# A nanobody against a bacterial DUF1801 domain-containing protein

A phenylalanine is the only aromatic side chain at this site on a bacterial DUF1801 domain-containing protein. It sits among isoleucines, near an acidic helix and a proline-bearing loop. All structures and outcomes here come from computer prediction, and real binding may differ.

Target: MSDIKEKFSSVDDYIRSFPEDVQEILEQLRQIIKATVPEAEEVISYNMPTYKLNGQLVYFAGWKKHIALYAAGSAAKLYADELVPYLQDKGTLQFPLNQPMPFDLIRRIVLYRAQENLDTQSSKTV

Starting nanobody: QVQLVESGGGLVQAGGTLKLSCAASGSIASSIIMAWYRQAPGKQRELVASIDNVDTTFYADSVKGRFTISKDNAENTLYLRMNSLKPEDTAVYYCKALRIIGGRRVSYWGQGTQVTVSS

Backbone model:
Amino acid sequence: MSDIKEKFSSVDDYIRSFPEDVQEILEQLRQIIKATVPEAEEVISYNMPTYKLNGQLVYFAGWKKHIALYAAGSAAKLYADELVPYLQDKGTLQFPLNQPMPFDLIRRIVLYRAQENLDTQSSKTV
Amino acid sequence: QVQLVESGGGLVQAGGTLKLSCAASGSIASSIIMAWYRQAPGKQRELVASIDNVDTTFYADSVKGRFTISKDNAENTLYLRMNSLKPEDTAVYYCKALRIIGGRRVSYWGQGTQVTVSS
């Protein structure tokens, strides 16, 4: 296997690239997704943790001052008031690292996205 | 300000069981993550297990299936039940609490408790 340049080959490697306290937060996010949707496939895509369940489910990234969660779908309509502090223009959710992480809200978003994907039978890549 | 005090360490034969406790001087419900770390002689400190404020747990591969993290918010105590102990589990075990205070991430550490597993 050729090593061309540094990239993450696993979610473990991705998480280890962060400062210790951020690793803890990212690991809890990872575990929430895995506990909520045990059947989801965990991979690295676009060099970040990615989860698939009958198509794209969610993916997340750590940044200098926040964690981004890419999961918008119809969940943005359902939880609009709760999502307002975190919602960005493109439907990306950003959770500041200097604020308490709303793990319960994240769990509910992941669950909703999983149910939405399972209800949809239009995926051509099944 | 939170002070963390570990207890329950000691000498135990391989295959044995220990239960570590971490008593906090303040509410642990305010911590977004509580964790156990360990450091063996000559090695870097490593995360063993963690639990968040919605009770989602994480375990290092080396301890999964043998160790159980839990907490009791009413008693302000974090626990680590360690079953099927192996000599490689010998280390100082540290309790850690991660909180957000004044818009800053703040880590509180205990002083550690020694666990020694003899073969």

Residues are numbered sequentially along each chain, without an antibody numbering scheme. Each variant is compared with the baseline, the best design up to that point.

## CDR3 and CDR2 along the acidic helix

The interface after Gly103→Phe and Arg105→Gln in CDR3 is predicted to be far less stable. Gly103 only grazes the target's Asn98, while Arg105 forms a salt bridge with target Asp21 and a hydrogen bond to the backbone of target Leu97. The variant has no reliable pose. Glutamine cannot supply the charge, and phenylalanine may also restrict the loop.

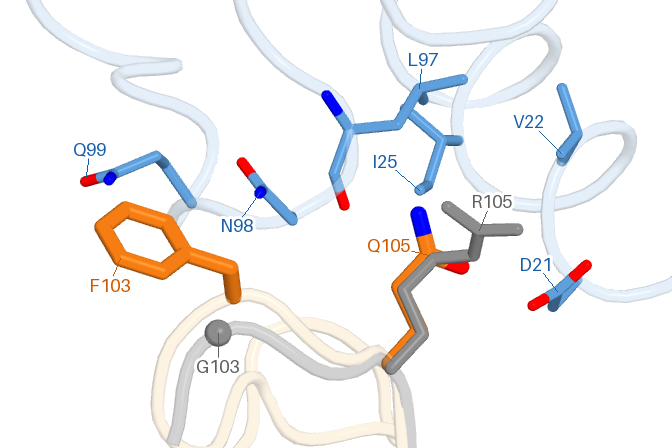
Arg105→Gln and Gly103→Phe on the baseline pose near target Asp21, Leu97 and Asn98, with old side chains gray, new ones orange and target residues blue. Here and below, any dashes link polar atoms that lie close in one sampled model; a bond that most other predictions lack is treated as absent in the text.

With Phe58→Tyr in CDR2 and Leu98→Gly in CDR3, the design is expected to prove a much inferior binder. Phe58 rests on the target's Glu27 and Gln31, and Leu98 covers its Asp21 and Ile25. No convincing complex emerges. Tyrosine keeps the ring, so removing the leucine side chain looks the likelier cause.

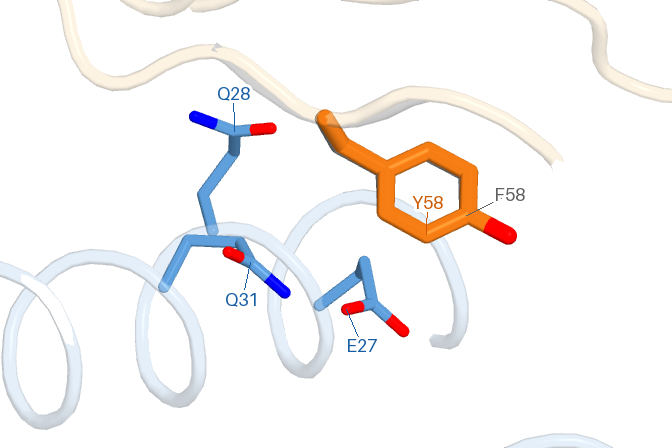
Phe58→Tyr on the baseline pose beside target Glu27, Gln28 and Gln31.

Under Thr57→Ser in CDR2 and Arg105→Ser, predicted affinity moves sharply downward. Thr57 merely brushes the target's Gln28 and Gln31, whereas serine at 105 lacks the length and charge to pair with target Asp21. The binder's placement becomes uncertain, again alongside the loss of this arginine.

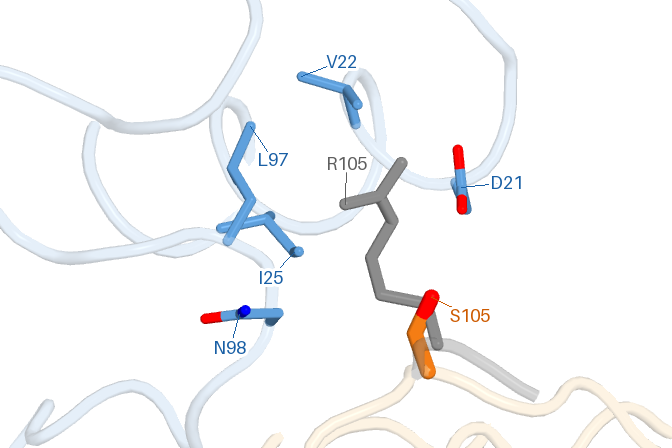
Arg105→Ser on the baseline pose near target Asp21 and Leu97.

## CDR2 and the patch around target Phe103

Upon Val54→Tyr in CDR2 and Leu98→Phe, the complex is predicted to form far less readily. Val54 lies against the target's Phe103 and Asp104, and Leu98 against its Asp21 and Ile25. Rigid rings may fit poorly in place of these aliphatic side chains, though there is no dependable pose to show a clash.

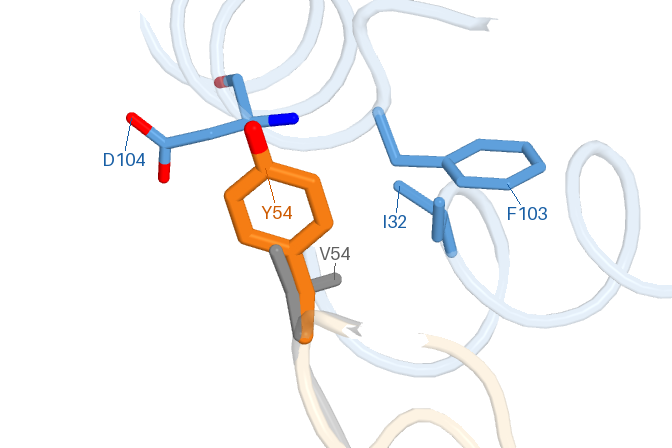
Val54→Tyr on the baseline pose near target Ile32, Phe103 and Asp104.

The modelled interface after Val54→Ile and the CDR3 edit Ile100→Val is much more stable. Ile54 keeps valine's contacts with the target's Phe103 and Asp104 and also reaches its Ile32 and Arg107. Val100 stays on target Gln99 and Pro100 but lets go of Asn98. An extra methyl group plausibly fills the nonpolar patch better, although the edits are not tested apart. Both enter the baseline.

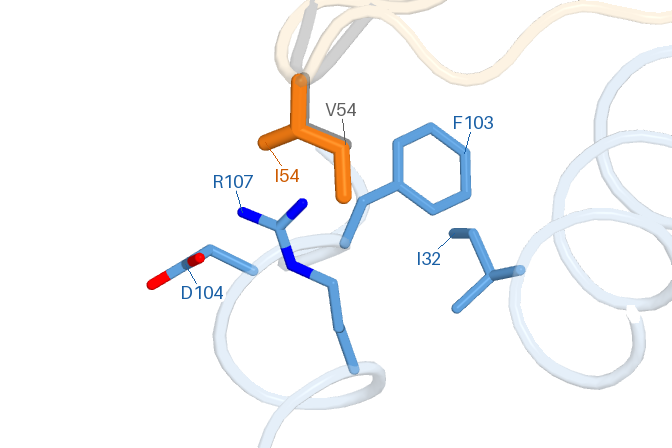
Val54→Ile among target Ile32, Phe103, Asp104 and Arg107.

With Thr56→Trp and Phe58→Arg in CDR2, the binder is predicted to be far inferior. Thr56 makes a backbone hydrogen bond with the target's Gln28 and nestles against its Gln31 and Ile32, while Phe58 covers target Glu27 and Gln31. Arginine could in principle pair with that glutamate, but the variant finds no settled position. Tryptophan's bulk or the loss of the ring at 58 could be responsible.

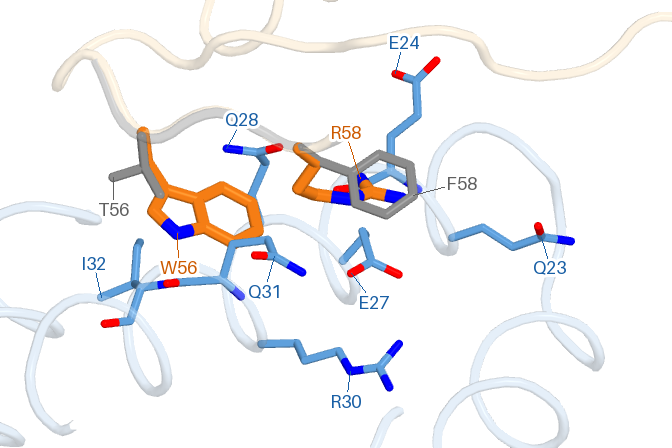
Thr56→Trp and Phe58→Arg on the baseline pose along target Glu27, Gln28, Gln31 and Ile32.

Under Ile33→Asp in CDR1 and Leu98→Arg, computed affinity falls steeply. Ile33 occupies the middle of the site, touching the target's Glu24, Ile25, Gln28 and Phe103, and Leu98 shares that Ile25. The docking is no longer reliable. Burying charge here is probably costly, particularly an aspartate beside target Glu24.

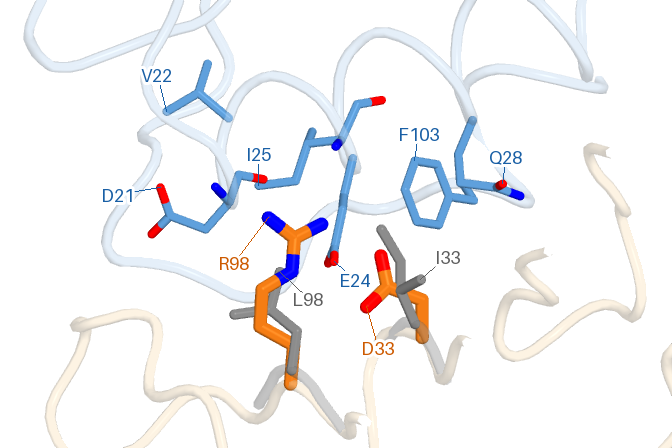
Leu98→Arg and Ile33→Asp on the baseline pose near target Asp21, Glu24, Ile25 and Phe103.

Upon Ile54→His and Phe58→Met, the complex is expected to form much less readily. Histidine brings a polar ring to where Ile54 meets the target's Ile32 and Phe103, and methionine replaces the flat surface over target Glu27 and Gln31 with a flexible chain. Either could explain why no clear binding mode remains.

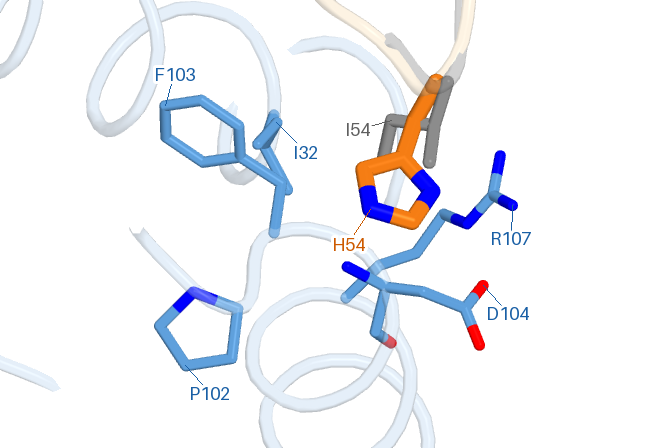
Ile54→His on the baseline pose near target Ile32, Phe103, Asp104 and Arg107.

## CDR1, CDR2 and the target's Pro100 loop

The interface after Ile32→Leu in CDR1, Asp52→Ala and Phe58→Tyr in CDR2, and Val106→Tyr in CDR3 is predicted to be more stable. Binder residue 32 shifts from the target's Pro100 onto its Ile25, Met101 and Phe103. Ala52 still packs on target Gln28 and Phe103, giving up aspartate's hydrogen bond to Gln28 but removing a charge beside the ring. Tyr58 keeps the old ring's contacts, and position 106 has no lasting contact before or after.

Nearby, the binder's Thr56 gains a hydrogen bond to target Gln28 and leaves Gln31, and its Val100 reaches target Asn98. Framework Asp61 comes near the like-charged target Asp12. No single edit can be credited, and all four join the baseline.

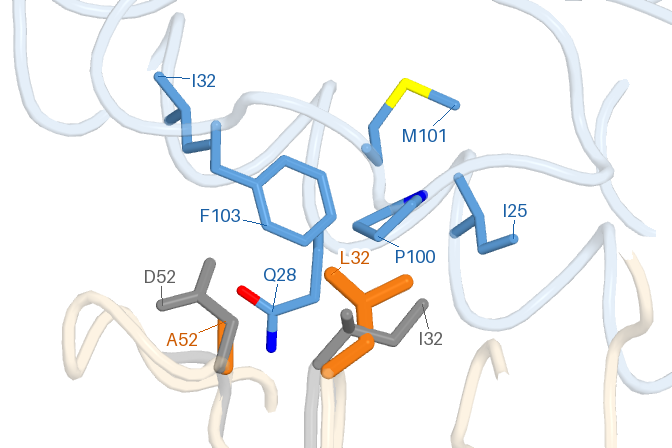
Ile32→Leu and Asp52→Ala near target Ile25, Gln28, Met101 and Phe103.

With Thr57→Pro, Tyr58→Phe, Val100→Ile and Gly102→Arg, the design is expected to prove a far poorer binder. Position 57 loses its faint touch on the target's Gln28 and Gln31. Phe58 holds target Gln31 but not Glu27, Ile100 holds target Asn98 and Gln99 but not Pro100, and Arg102, like the glycine, finds no steady partner. The binder's Ile33 also slips off target Phe103. Phe58 and Ile100 both worked in the starting pose, so distortion of the loops by proline or arginine is a reasonable suspect.

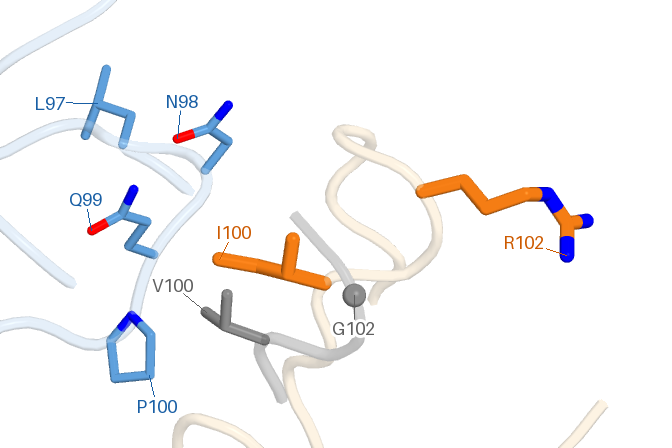
Val100→Ile and Gly102→Arg beside the target loop from Leu97 to Pro100.

Under Ile33→Ser, Ile54→Val, Val100→Asn and Ser107→Thr, predicted affinity drops a long way. The first three shrink or make polar the side chains lying on the target's Ile25, Phe103 and Pro100, while Ser107 in CDR3 barely reaches target Asp21. No trustworthy pose results, plausibly because so much nonpolar surface goes at once.

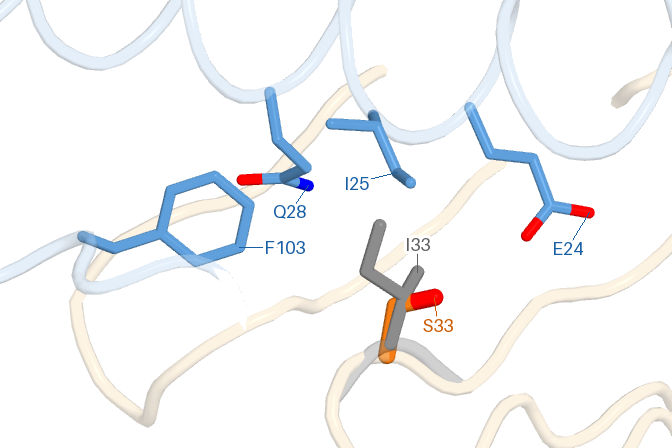
Ile33→Ser on the baseline pose near target Glu24, Ile25, Gln28 and Phe103.

## The rim and the centre of the interface

Upon Asp55→Gly in CDR2 and Ser107→Asn, the modelled complex forms far less readily and has no well-defined pose. Asp55 makes no steady contact with the target, and Ser107 only skims target Asp21, so lost contacts do not explain the result. Glycine might loosen the turn that carries the binder's Ile54 and Thr56.

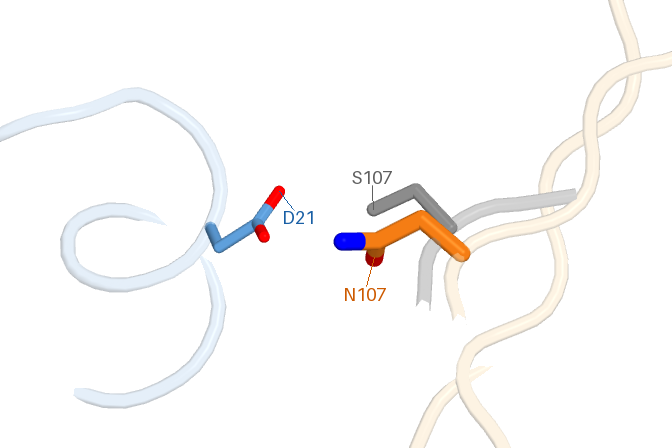
Ser107→Asn on the baseline pose beside target Asp21.

The interface after Ile33→Asn and Ala52→Thr is expected to be much less stable. Both binder positions lie against the target's Gln28 and Phe103, and Ile33 also covers its Ile25. The variant cannot be placed with confidence. Asparagine probably suits this nonpolar centre poorly, and the branched threonine may add crowding.

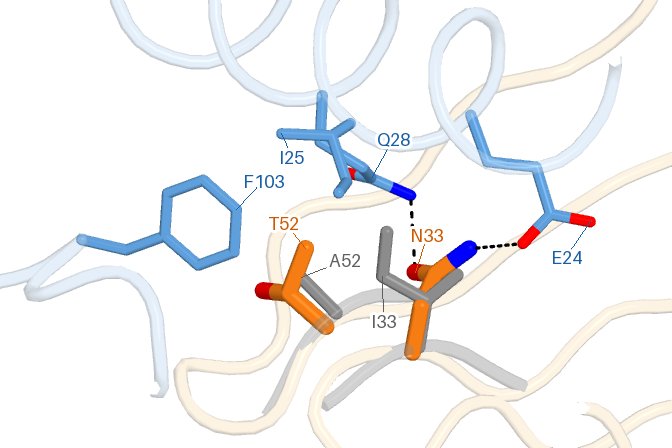
Ile33→Asn and Ala52→Thr near target Glu24, Ile25, Gln28 and Phe103.

With Asn53→Tyr in CDR2 and Leu98→Gln, Val100→Leu and Ser107→Gly in CDR3, the prediction is for a greatly inferior binder. Asn53 and Ser107 sit at the fringe, by the target's Phe103 and Asp21 respectively. Glutamine puts an amide where Leu98 covers target Ile25, and leucine reshapes the contact with target Asn98, Gln99 and Pro100. Without a credible pose, these effects cannot be separated.

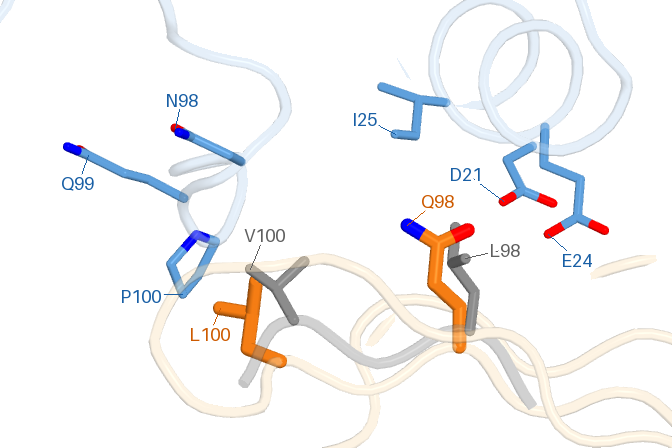
Val100→Leu and Leu98→Gln on the baseline pose near target Asp21, Ile25 and Pro100.

Under Leu32→Ser and Ala52→Ser, predicted affinity hardly moves. Ser32 gives up the target's Ile25 and Met101 and just grazes its Phe103, while Ser52 keeps alanine's contacts with target Gln28 and Phe103. The binder's Thr56 regains target Gln31 and loses a hydrogen bond to Gln28. Leucine's packing at 32 thus appears dispensable, at least in this pairing. The baseline is unchanged.

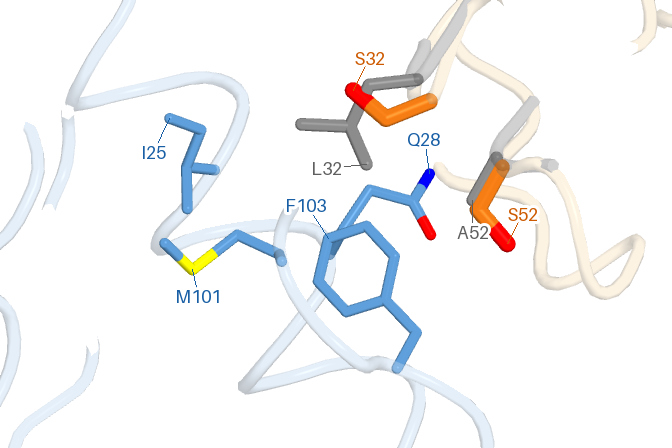
Ala52→Ser and Leu32→Ser near target Ile25, Gln28, Met101 and Phe103.

## CDR1 and CDR3 around target Asp21 and Ile25

Upon Ser31→Ile in CDR1 and Ser107→Asn, the complex is predicted to form more readily. Position 31 stays clear of the target, but the longer Asn107 packs against target Asp21 and hydrogen bonds to it. The binder's Arg104 gains a backbone-to-backbone hydrogen bond with target Asn98, and its Arg105 also bonds to that asparagine. Both edits are kept. Since Asn107 accompanied Asp55→Gly earlier, the glycine now looks the likelier cause of that loss, though an indirect contribution from Ile31 remains possible.

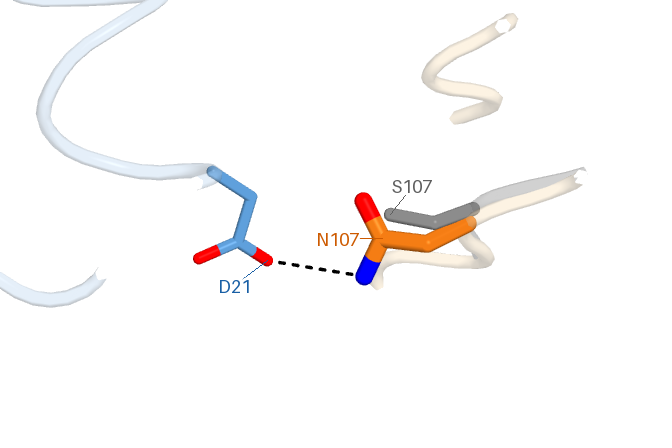
Ser107→Asn beside target Asp21.

The computed interface after Thr56→His, Thr57→Asn, Lys96→Arg and Val100→Phe is far less stable. Thr56 hydrogen bonds to the target's Gln28, Thr57 is peripheral, Lys96 in CDR3 forms a salt bridge with target Glu24, and Val100 fits against the target's Pro100 loop. Arginine preserves the charge, but every replacement is larger, and crowding may be why the pose becomes unreliable.

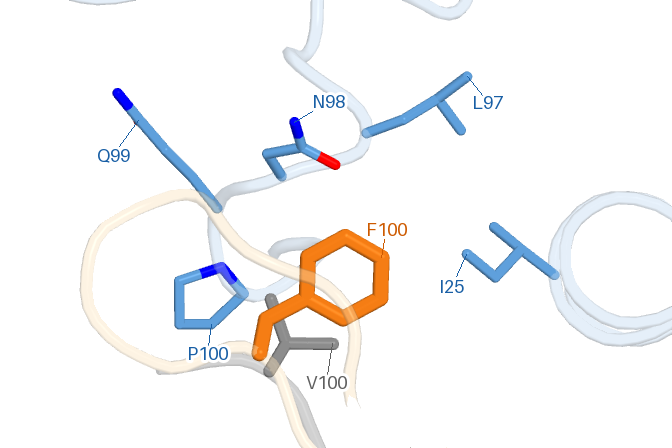
Val100→Phe on the baseline pose near target Asn98, Gln99 and Pro100.

With Ile33→Trp and Leu98→Phe, the design is expected to prove a much weaker binder. Both original side chains meet the target's Ile25, and their aromatic replacements yield no convincing complex. The new residues are still hydrophobic, which suggests that size and shape matter here too.

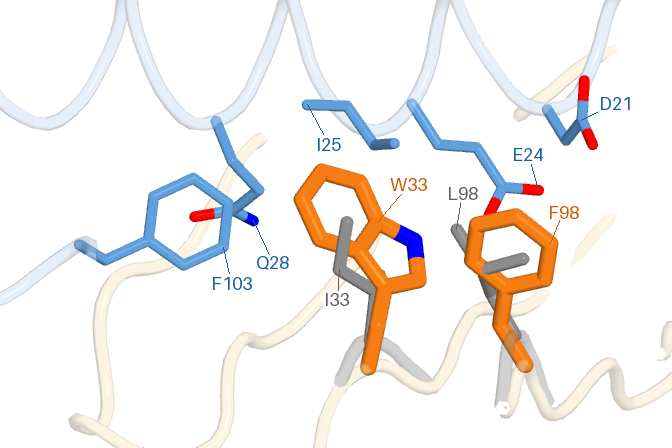
Ile33→Trp and Leu98→Phe on the baseline pose near target Asp21, Ile25 and Phe103.

## What the target wants from a binder

The best design carries Ser31→Ile, Ile32→Leu, Asp52→Ala, Val54→Ile, Phe58→Tyr, Ile100→Val, Val106→Tyr and Ser107→Asn. It has a confidently modelled interface and is predicted to bind far better than the start.

Final nanobody: QVQLVESGGGLVQAGGTLKLSCAASGSIASILIMAWYRQAPGKQRELVASIANIDTTYYADSVKGRFTISKDNAENTLYLRMNSLKPEDTAVYYCKALRVIGGRRYNYWGQGTQVTVSS

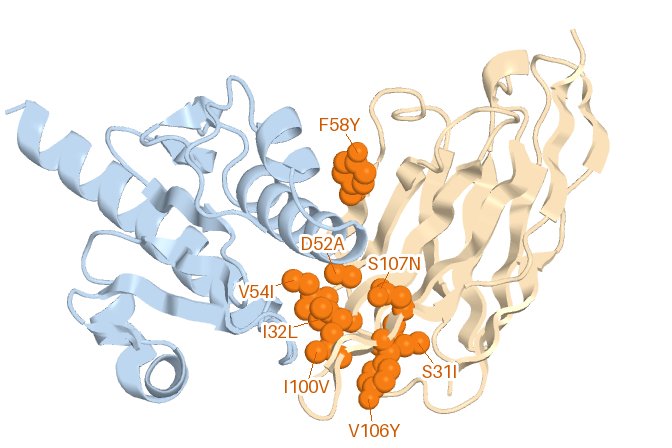
The final complex, with the target pale blue, the binder pale orange and side chains that differ from the start as orange spheres.

The predictions favor medium-sized aliphatic side chains at the centre: binder Ile33 and Leu98 over target Ile25, Ile54 against target Ile32 and Phe103, and Val100 on the target's Pro100 loop. Binder position 52 suits alanine or serine, and position 32 tolerates either leucine or serine.

Around that centre, they favor complementary polar groups. The binder's Arg45, Lys96 and Arg105 pair with the target's Glu20, Glu24 and Asp21 respectively. Binder Tyr37 hydrogen bonds to target Glu24, Asn107 to target Asp21, and Ser50 and Thr56 to target Gln28. A ring at binder position 58 covers target Glu27 and Gln31.

They argue against polar, charged or aromatic replacements at binder positions 33 and 98, rings at 54, 56 and 100, loss of Arg105, and probably glycine at 55 or proline at 57. Because every variant combines edits, these preferences are inferences, best supported where a position is changed repeatedly with the same result.